# Designing an antibody against a bacterial rhodanese-related sulfurtransferase

The target is a rhodanese-related sulfurtransferase from bacteria: MQLIEWMQEWVAKNCNGDWEHNQNFTITTIDNPGWSITVNLVDTDLEEKLFTTIDYDKSETDWYYCRVKNGRFEADGGVRNLVDMIHVFIKWAES

The starting antibody Fv, numbered sequentially along each chain, is: VH: EVQLQQSGAELVKPGSSVKISCKTSGDSFTSRLMNWVKQSHGKSLEWIGNIYPYYGITRYNQKFKGKATLTVDKSSSTAYIQLNSLTSEDSAVYYCARPLRLSRSPRLQYLGYWGQGTTLTVSS VL: DIVMTQSPASLSASVGDTVTITCRASEFLDDPPTWYQQKQGGSPQLLVYADNNLADAVPSRFSGSGSGTQFSLKINRLQPEDFGTYYCQHYNFYFSAFGGGTKLEIK

Predicted complex (target, then binder):
Amino acid sequence: MQLIEWMQEWVAKNCNGDWEHNQNFTITTIDNPGWSITVNLVDTDLEEKLFTTIDYDKSETDWYYCRVKNGRFEADGGVRNLVDMIHVFIKWAES
Amino acid sequence: EVQLQQSGAELVKPGSSVKISCKTSGDSFTSRLMNWVKQSHGKSLEWIGNIYPYYGITRYNQKFKGKATLTVDKSSSTAYIQLNSLTSEDSAVYYCARPLRLSRSPRLQYLGYWGQGTTLTVSS
Amino acid sequence: DIVMTQSPASLSASVGDTVTITCRASEFLDDPPTWYQQKQGGSPQLLVYADNNLADAVPSRFSGSGSGTQFSLKINRLQPEDFGTYYCQHYNFYFSAFGGGTKLEIK
Repeated sequence: MQLIEWMQEWVAKNCNGDWEHNQNFTITTIDNPGWSITVNLVDTDLEEKLFTTIDYDKSETDWYYCRVKNGRFEADGGVRNLVDMIHVFIKWAES
Repeated sequence: EVQLQQSGAELVKPGSSVKISCKTSGDSFTSRLMNWVKQSHGKSLEWIGNIYPYYGITRYNQKFKGKATLTVDKSSSTAYIQLNSLTSEDSAVYYCARPLRLSRSPRLQYLGYWGQGTTLTVSS
Repeated sequence: DIVMTQSPASLSASVGDTVTITCRASEFLDDPPTWYQQKQGGSPQLLVYADNNLADAVPSRFSGSGSGTQFSLKINRLQPEDFGTYYCQHYNFYFSAFGGGTKLEIK
């Protein structure tokens, strides 16, 4: 399954009449430059799932930081690290 | 060990400009954001802004937009703050500071390394 | 913009005392604030960071606590080297703000 299709299906699965009425899955650029992903996990199948923080930093153009805190999955990364961060989320969600 | 060496004290007249330097050693200059902080005599710290040295991208506290300009010179591992249209309210100690961690994430900006400070006195 | 309000502005205490310094945020914070110590004549130094972790060489008599909008720095068994000024700091993607500071003086 391609990454985009996976995210669509995950969002669709978690639409319960309530969860989807906030900005609960956000991907945006950030001024590092880079990308940020924020996913609200409250009322999802991931709410209680443990996550081990990832702090990957190889270079100025190859880095990402992923954590779960305060009921959210939060990831920040370099301009070419969007796919890496999505893979982290998917692998965690399916483990 | 990361070290931040700032330029010396400045005594300047109102209406002029000043440029304060902060040289980094013991660290890759481009690996961390450079922050600038103002401390008025015996008063609180104020965050001025930061700059990502690799891309030159800046962020400013709105209070300091138009007052401060942050730049870098990667070849000399030096960051600069330029302060324009100086008034007596700009008299303060100015610090450069860098995050403790190598991570570039905005969520990890706890300042583990500080310069010695540069005293700016603006007097008529 | 988030405003950090520290109290008290100054505090007199004796060696051996336990003191608590508070920091209030103008809105809910996802993460606890960072704490710095500044001794007279020196630069600020990192004291407590991230999820209330102590910076290197900081004694265990220091501790951060709190959540939401109310946070505290506690110092047990105050030592002579603990006197100085303490600042809390909030940061996020685009902004950072410091509290007004708390000057801890020897009684």

All structures and outcomes here are computed predictions, plausible but untested by experiment.

## Light CDR3 and heavy CDR2

What happens when light Y91K and light F93N are made together? The pair outperforms the starting design in silico and becomes the parent, the design on which the next step builds. Light position 91 has no steady target contact in either form, and light N93 loses the packing that phenylalanine made against target I30 and D76.

Heavy R104 gains packing against target D57, but heavy R59 loses a hydrogen bond to the target D31 backbone, and heavy R101 loses its salt bridge to target D55. These contacts do not explain the gain.

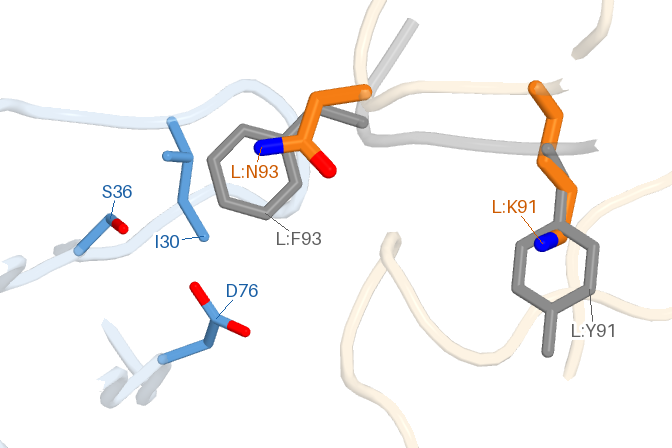
Light F93N and Y91K are shown with target I30, S36 and D76, with old side chains gray, new ones orange and target residues blue. Dashes in these pictures mark polar contacts in a single prediction; only those that persist from model to model count as bonds in the text.

Does removing a hydroxyl with heavy Y55F matter? The substitution is predicted to be neutral, so the parent stays. The ring still rests on target P33 and now also meets target E60 and T61. Losses elsewhere, including the hydrogen bond from heavy T30 to target E60, may offset that packing.

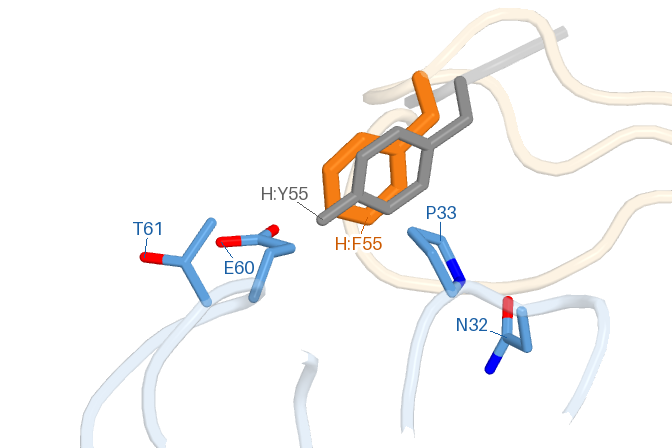
Heavy Y55F is shown with target N32, P33, E60 and T61.

## Heavy CDR3 and the surrounding loops

How does heavy P106A fare? It underperforms the parent by a wide margin in silico and is dropped. The proline lies against target I30, N32 and D76, while the alanine variant cannot be placed reliably on the target. Proline restricts the backbone, so it may supply both a packing surface and a suitable loop shape.

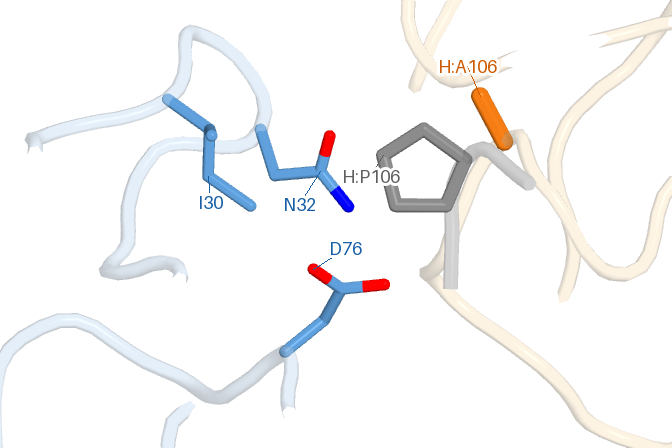
Heavy P106A is shown with target I30, N32 and D76.

What comes of combining heavy Y52H, heavy L102V and light Y94W? The variant matches the parent in silico and is not kept. Heavy H52 preserves the packing against target N32, and heavy position 102 only grazes target D55 either way. Light W94 reaches target T28 and I30, where tyrosine merely brushed target T29. However, heavy P106 loses contact with target I30 and D76, so gains and losses may cancel.

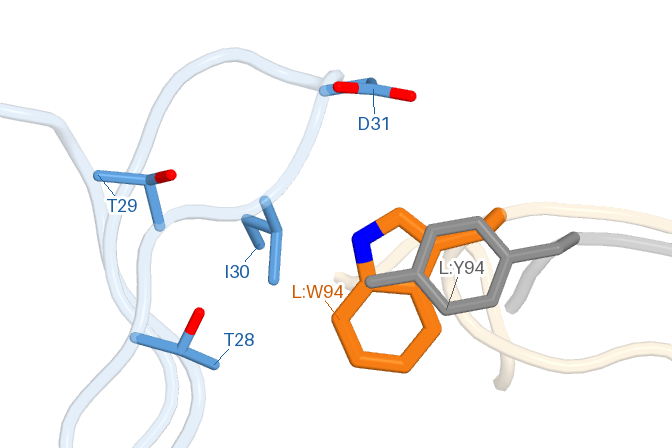
Light Y94W is shown with target T28, T29, I30 and D31.

What does the extra methyl group of heavy S105T do? It is predicted to be strongly deleterious, and serine stays. In the parent, heavy S105 sits against target Y65 and D76 and hydrogen bonds to the latter. The variant yields no trustworthy complex. Since threonine keeps a hydroxyl, the likely problem is that its branched side chain crowds a snug site or reshapes the loop.

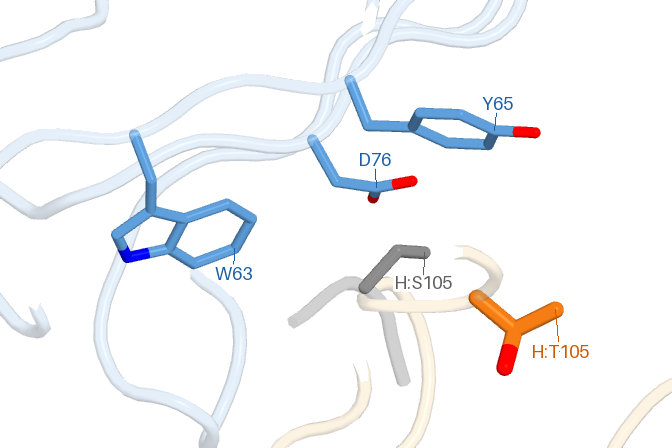
Heavy S105T is shown with target W63, Y65 and D76.

How do heavy Y55F, R101A and L108M behave as a set? They underperform in silico, leaving the parent unchanged. In the parent, heavy Y55 touches target P33, heavy R101 forms a salt bridge with target D57, and heavy L108 leans on target Y65. The variant's placement is too uncertain to read contacts from, and no single substitution can be blamed.

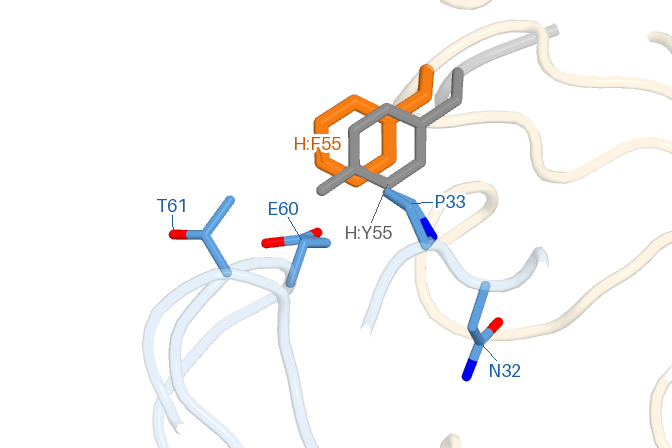
Heavy Y55F is drawn with target N32, P33, E60 and T61.

What follows from heavy R104G with light D31E? This step falls far below the parent in silico and is discarded. Heavy R104 forms a salt bridge with target D57, lies along target E60 and W63, and hydrogen bonds to target N32 and S59. Light D31 pairs with target R67 and K69.

No dependable arrangement emerges for the variant. Glycine removes a whole side chain whereas glutamate keeps its charge, so the heavy substitution is the likelier cause, though this step does not isolate it.

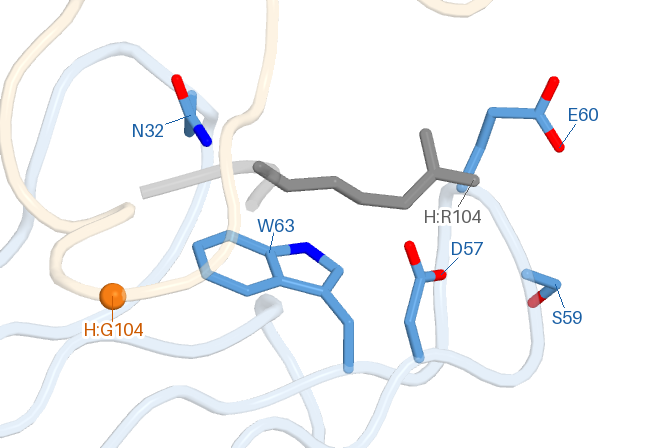
Heavy R104G, laid onto the parent's pose, is shown with target N32, D57, S59, E60 and W63.

What if heavy L33P accompanies heavy Y55F and L108M? The combination is predicted to be beneficial and becomes the parent. Heavy F55 keeps the contact with target P33 and adds target T61, while heavy M108 rests on target Y65 as leucine did. Heavy position 33, in CDR1, makes no lasting target contact before or after, so any contribution from it is probably indirect.

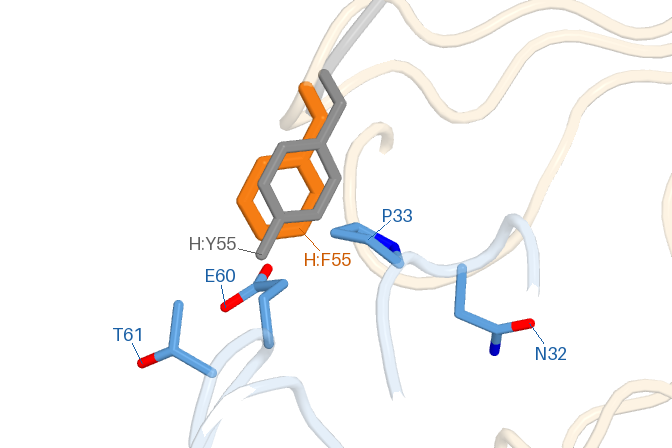
Heavy Y55F appears with target N32, P33, E60 and T61.

What does heavy R101A do alone in this background? It outperforms the parent in silico and is carried forward. Neither side chain holds a steady target contact here. Nearby, heavy R104 gains a salt bridge to target E60, and heavy R107 gains a hydrogen bond to target T38 while shedding a close like-charge approach to target R67. Removing an unpaired positive charge may let these arginines settle better.

This design differs from the earlier, underperforming heavy Y55F, R101A and L108M variant only by heavy L33P. That proline therefore helps in this combination, perhaps by shaping the loops.

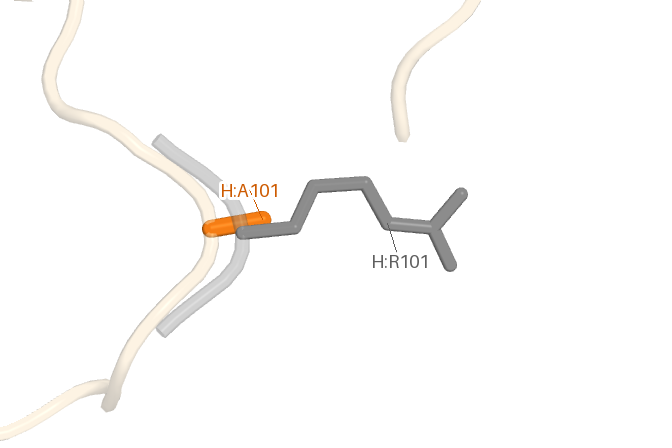
Heavy R101A is shown with no target residue close enough to draw.

How does the design respond to heavy L102N with heavy R104Q? The pair is predicted to be highly deleterious and is not kept. Heavy position 102 still only skims target D55. Heavy Q104 hydrogen bonds to target N32, D57, S59 and W63, but the salt bridges to target D57 and E60 are gone. Heavy R107 also returns to its like-charge encounter with target R67. Although two residues change, this suggests that neutral hydrogen bonds cannot replace a positive charge in this acidic patch.

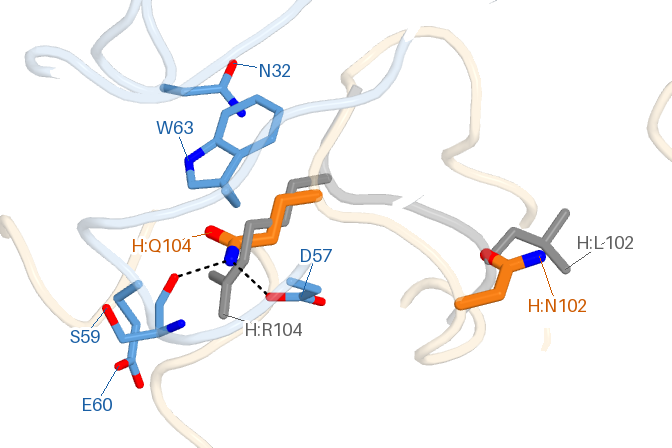
Heavy R104Q and L102N are shown with target N32, D57, S59, E60 and W63.

## The CDR2 loops of both chains

What is the effect of a larger ring, through heavy Y54W? The prediction is neutral, and tyrosine stays. Tryptophan keeps the packing against target E60 but loses target T61, while heavy I57 picks up target P33. The site seems to accept extra bulk without rewarding it.

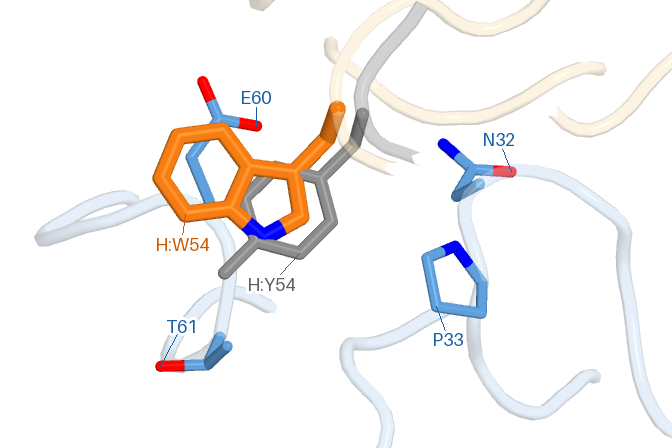
Heavy Y54W is shown with target N32, P33, E60 and T61.

What happens when light D51N turns an acid into an amide? The variant underperforms in silico and is set aside. Light D51 forms a salt bridge with target K69, whereas asparagine makes no persistent target contact. The two side chains are similar in size, which points to charge as the useful feature.

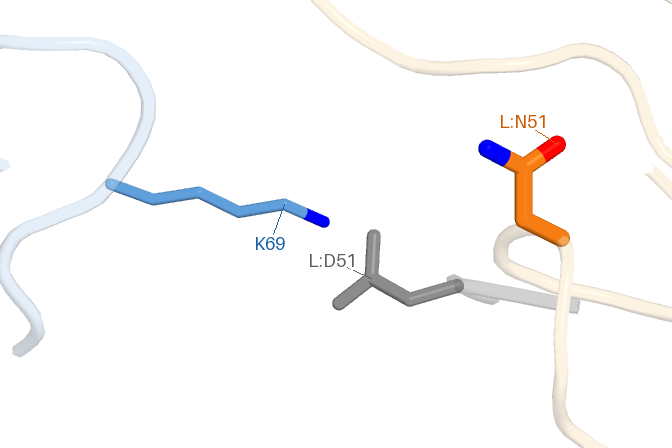
Light D51N is shown with target K69.

How does heavy I57M fare alongside light D51S? Together they are predicted to be deleterious, so the parent stands. Heavy I57 packs against target D31, which methionine hardly reaches, and light S51 loses the salt bridge to target K69. The lost charge fits the previous step, but either substitution may contribute.

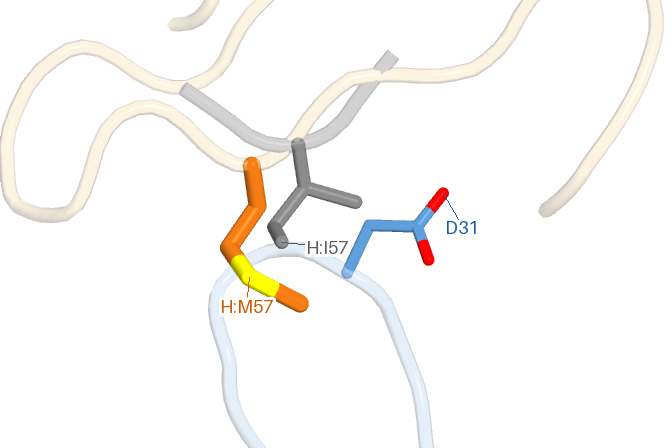
Heavy I57M is shown with target D31.

## Charged positions in heavy CDR3 and light CDR1

What results from heavy R104K with heavy M108L? The variant performs on a par with the parent in silico and is not adopted. Lysine keeps the salt bridge to target D57, the backbone hydrogen bond to target N32 and the packing against target E60 and W63, though it no longer pairs with the charge of target E60. Leucine covers target Y65 as methionine does. Set beside the glycine and glutamine variants, this supports a need for positive charge at heavy position 104.

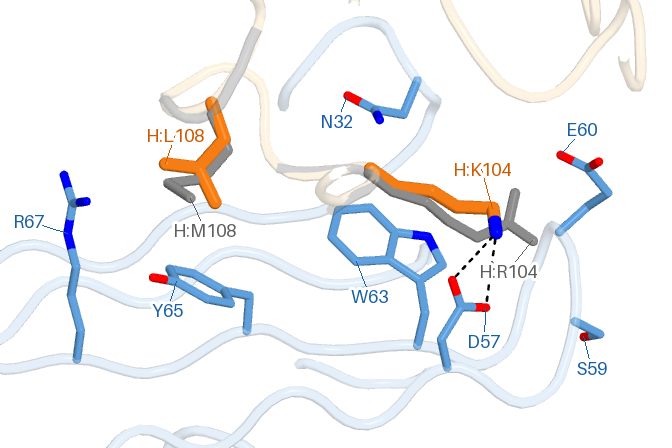
Heavy R104K and M108L are shown with target N32, D57, E60, W63 and Y65.

What does an aromatic side chain bring in light D31Y? This substitution is predicted to be deleterious, and aspartate stays. In the parent, light D31 forms a salt bridge with target K69 and a hydrogen bond with target N70. Tyrosine instead hydrogen bonds to target R67 and E74 and lies against target K69 and E74, while heavy R107 loses its packing against target R67. The new contacts apparently do not repay what is lost.

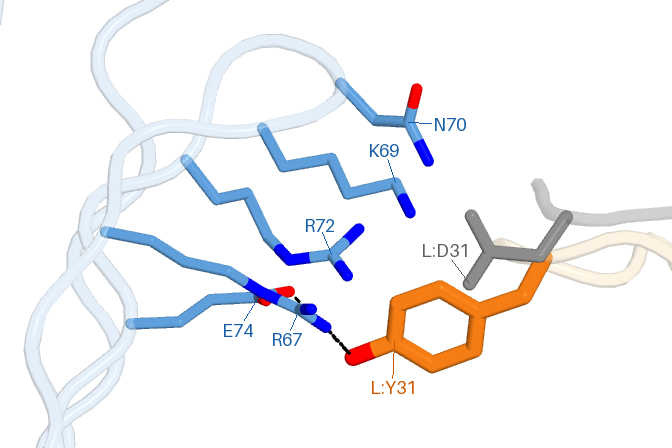
Light D31Y is shown with target R67, K69, N70, R72 and E74.

How does heavy R107Y compare with the parent? It underperforms severely in silico and is dropped. The arginine forms salt bridges with target E74 and D76, hydrogen bonds to target S36 and T38, and packs against target R67. The variant finds no convincing position on the target, probably because a neutral ring cannot reproduce that charged network.

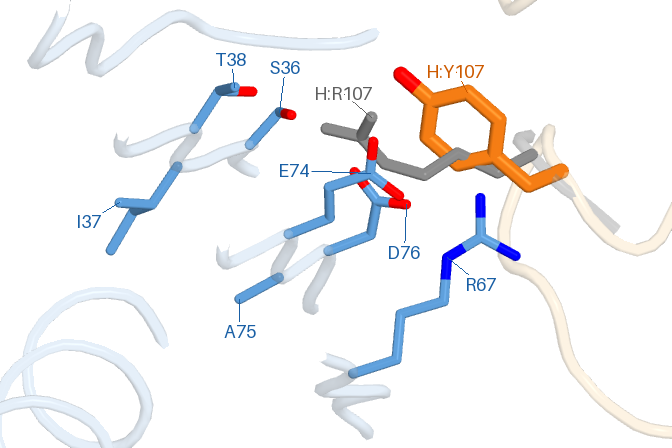
Heavy R107Y is shown with target S36, T38, R67, E74 and D76.

## The whole interface

The best design carries light Y91K and F93N with heavy L33P, Y55F, R101A and L108M, and it far outperforms the starting design in silico.

Its sequence is: VH: EVQLQQSGAELVKPGSSVKISCKTSGDSFTSRPMNWVKQSHGKSLEWIGNIYPYFGITRYNQKFKGKATLTVDKSSSTAYIQLNSLTSEDSAVYYCARPLALSRSPRMQYLGYWGQGTTLTVSS VL: DIVMTQSPASLSASVGDTVTITCRASEFLDDPPTWYQQKQGGSPQLLVYADNNLADAVPSRFSGSGSGTQFSLKINRLQPEDFGTYYCQHKNNYFSAFGGGTKLEIK

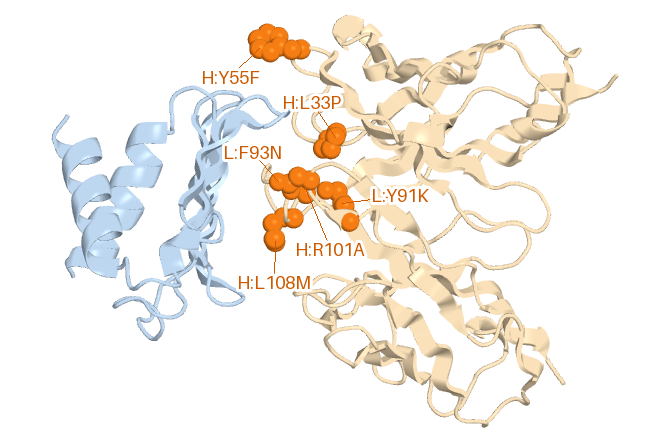
The final complex is shown with the target pale blue, the binder pale orange and side chains that differ from the start as orange spheres.

The predictions favor an interface carried by heavy CDR3. Heavy position 104 suits a long positive side chain facing target D57 and E60, and heavy position 107 suits arginine facing target E74 and D76. Between them, the small heavy S105 and the rigid heavy P106 fit against target D76. Methionine or leucine at heavy position 108 covers target Y65.

Around this core, the predictions favor aspartates at light positions 31 and 51, both paired with target K69, and tolerate the aromatic exchanges tried at heavy positions 54 and 55. Away from direct contact, they favor heavy P33 together with heavy A101. They argue against neutralizing the paired charges, branching heavy position 105 or replacing heavy P106 with alanine.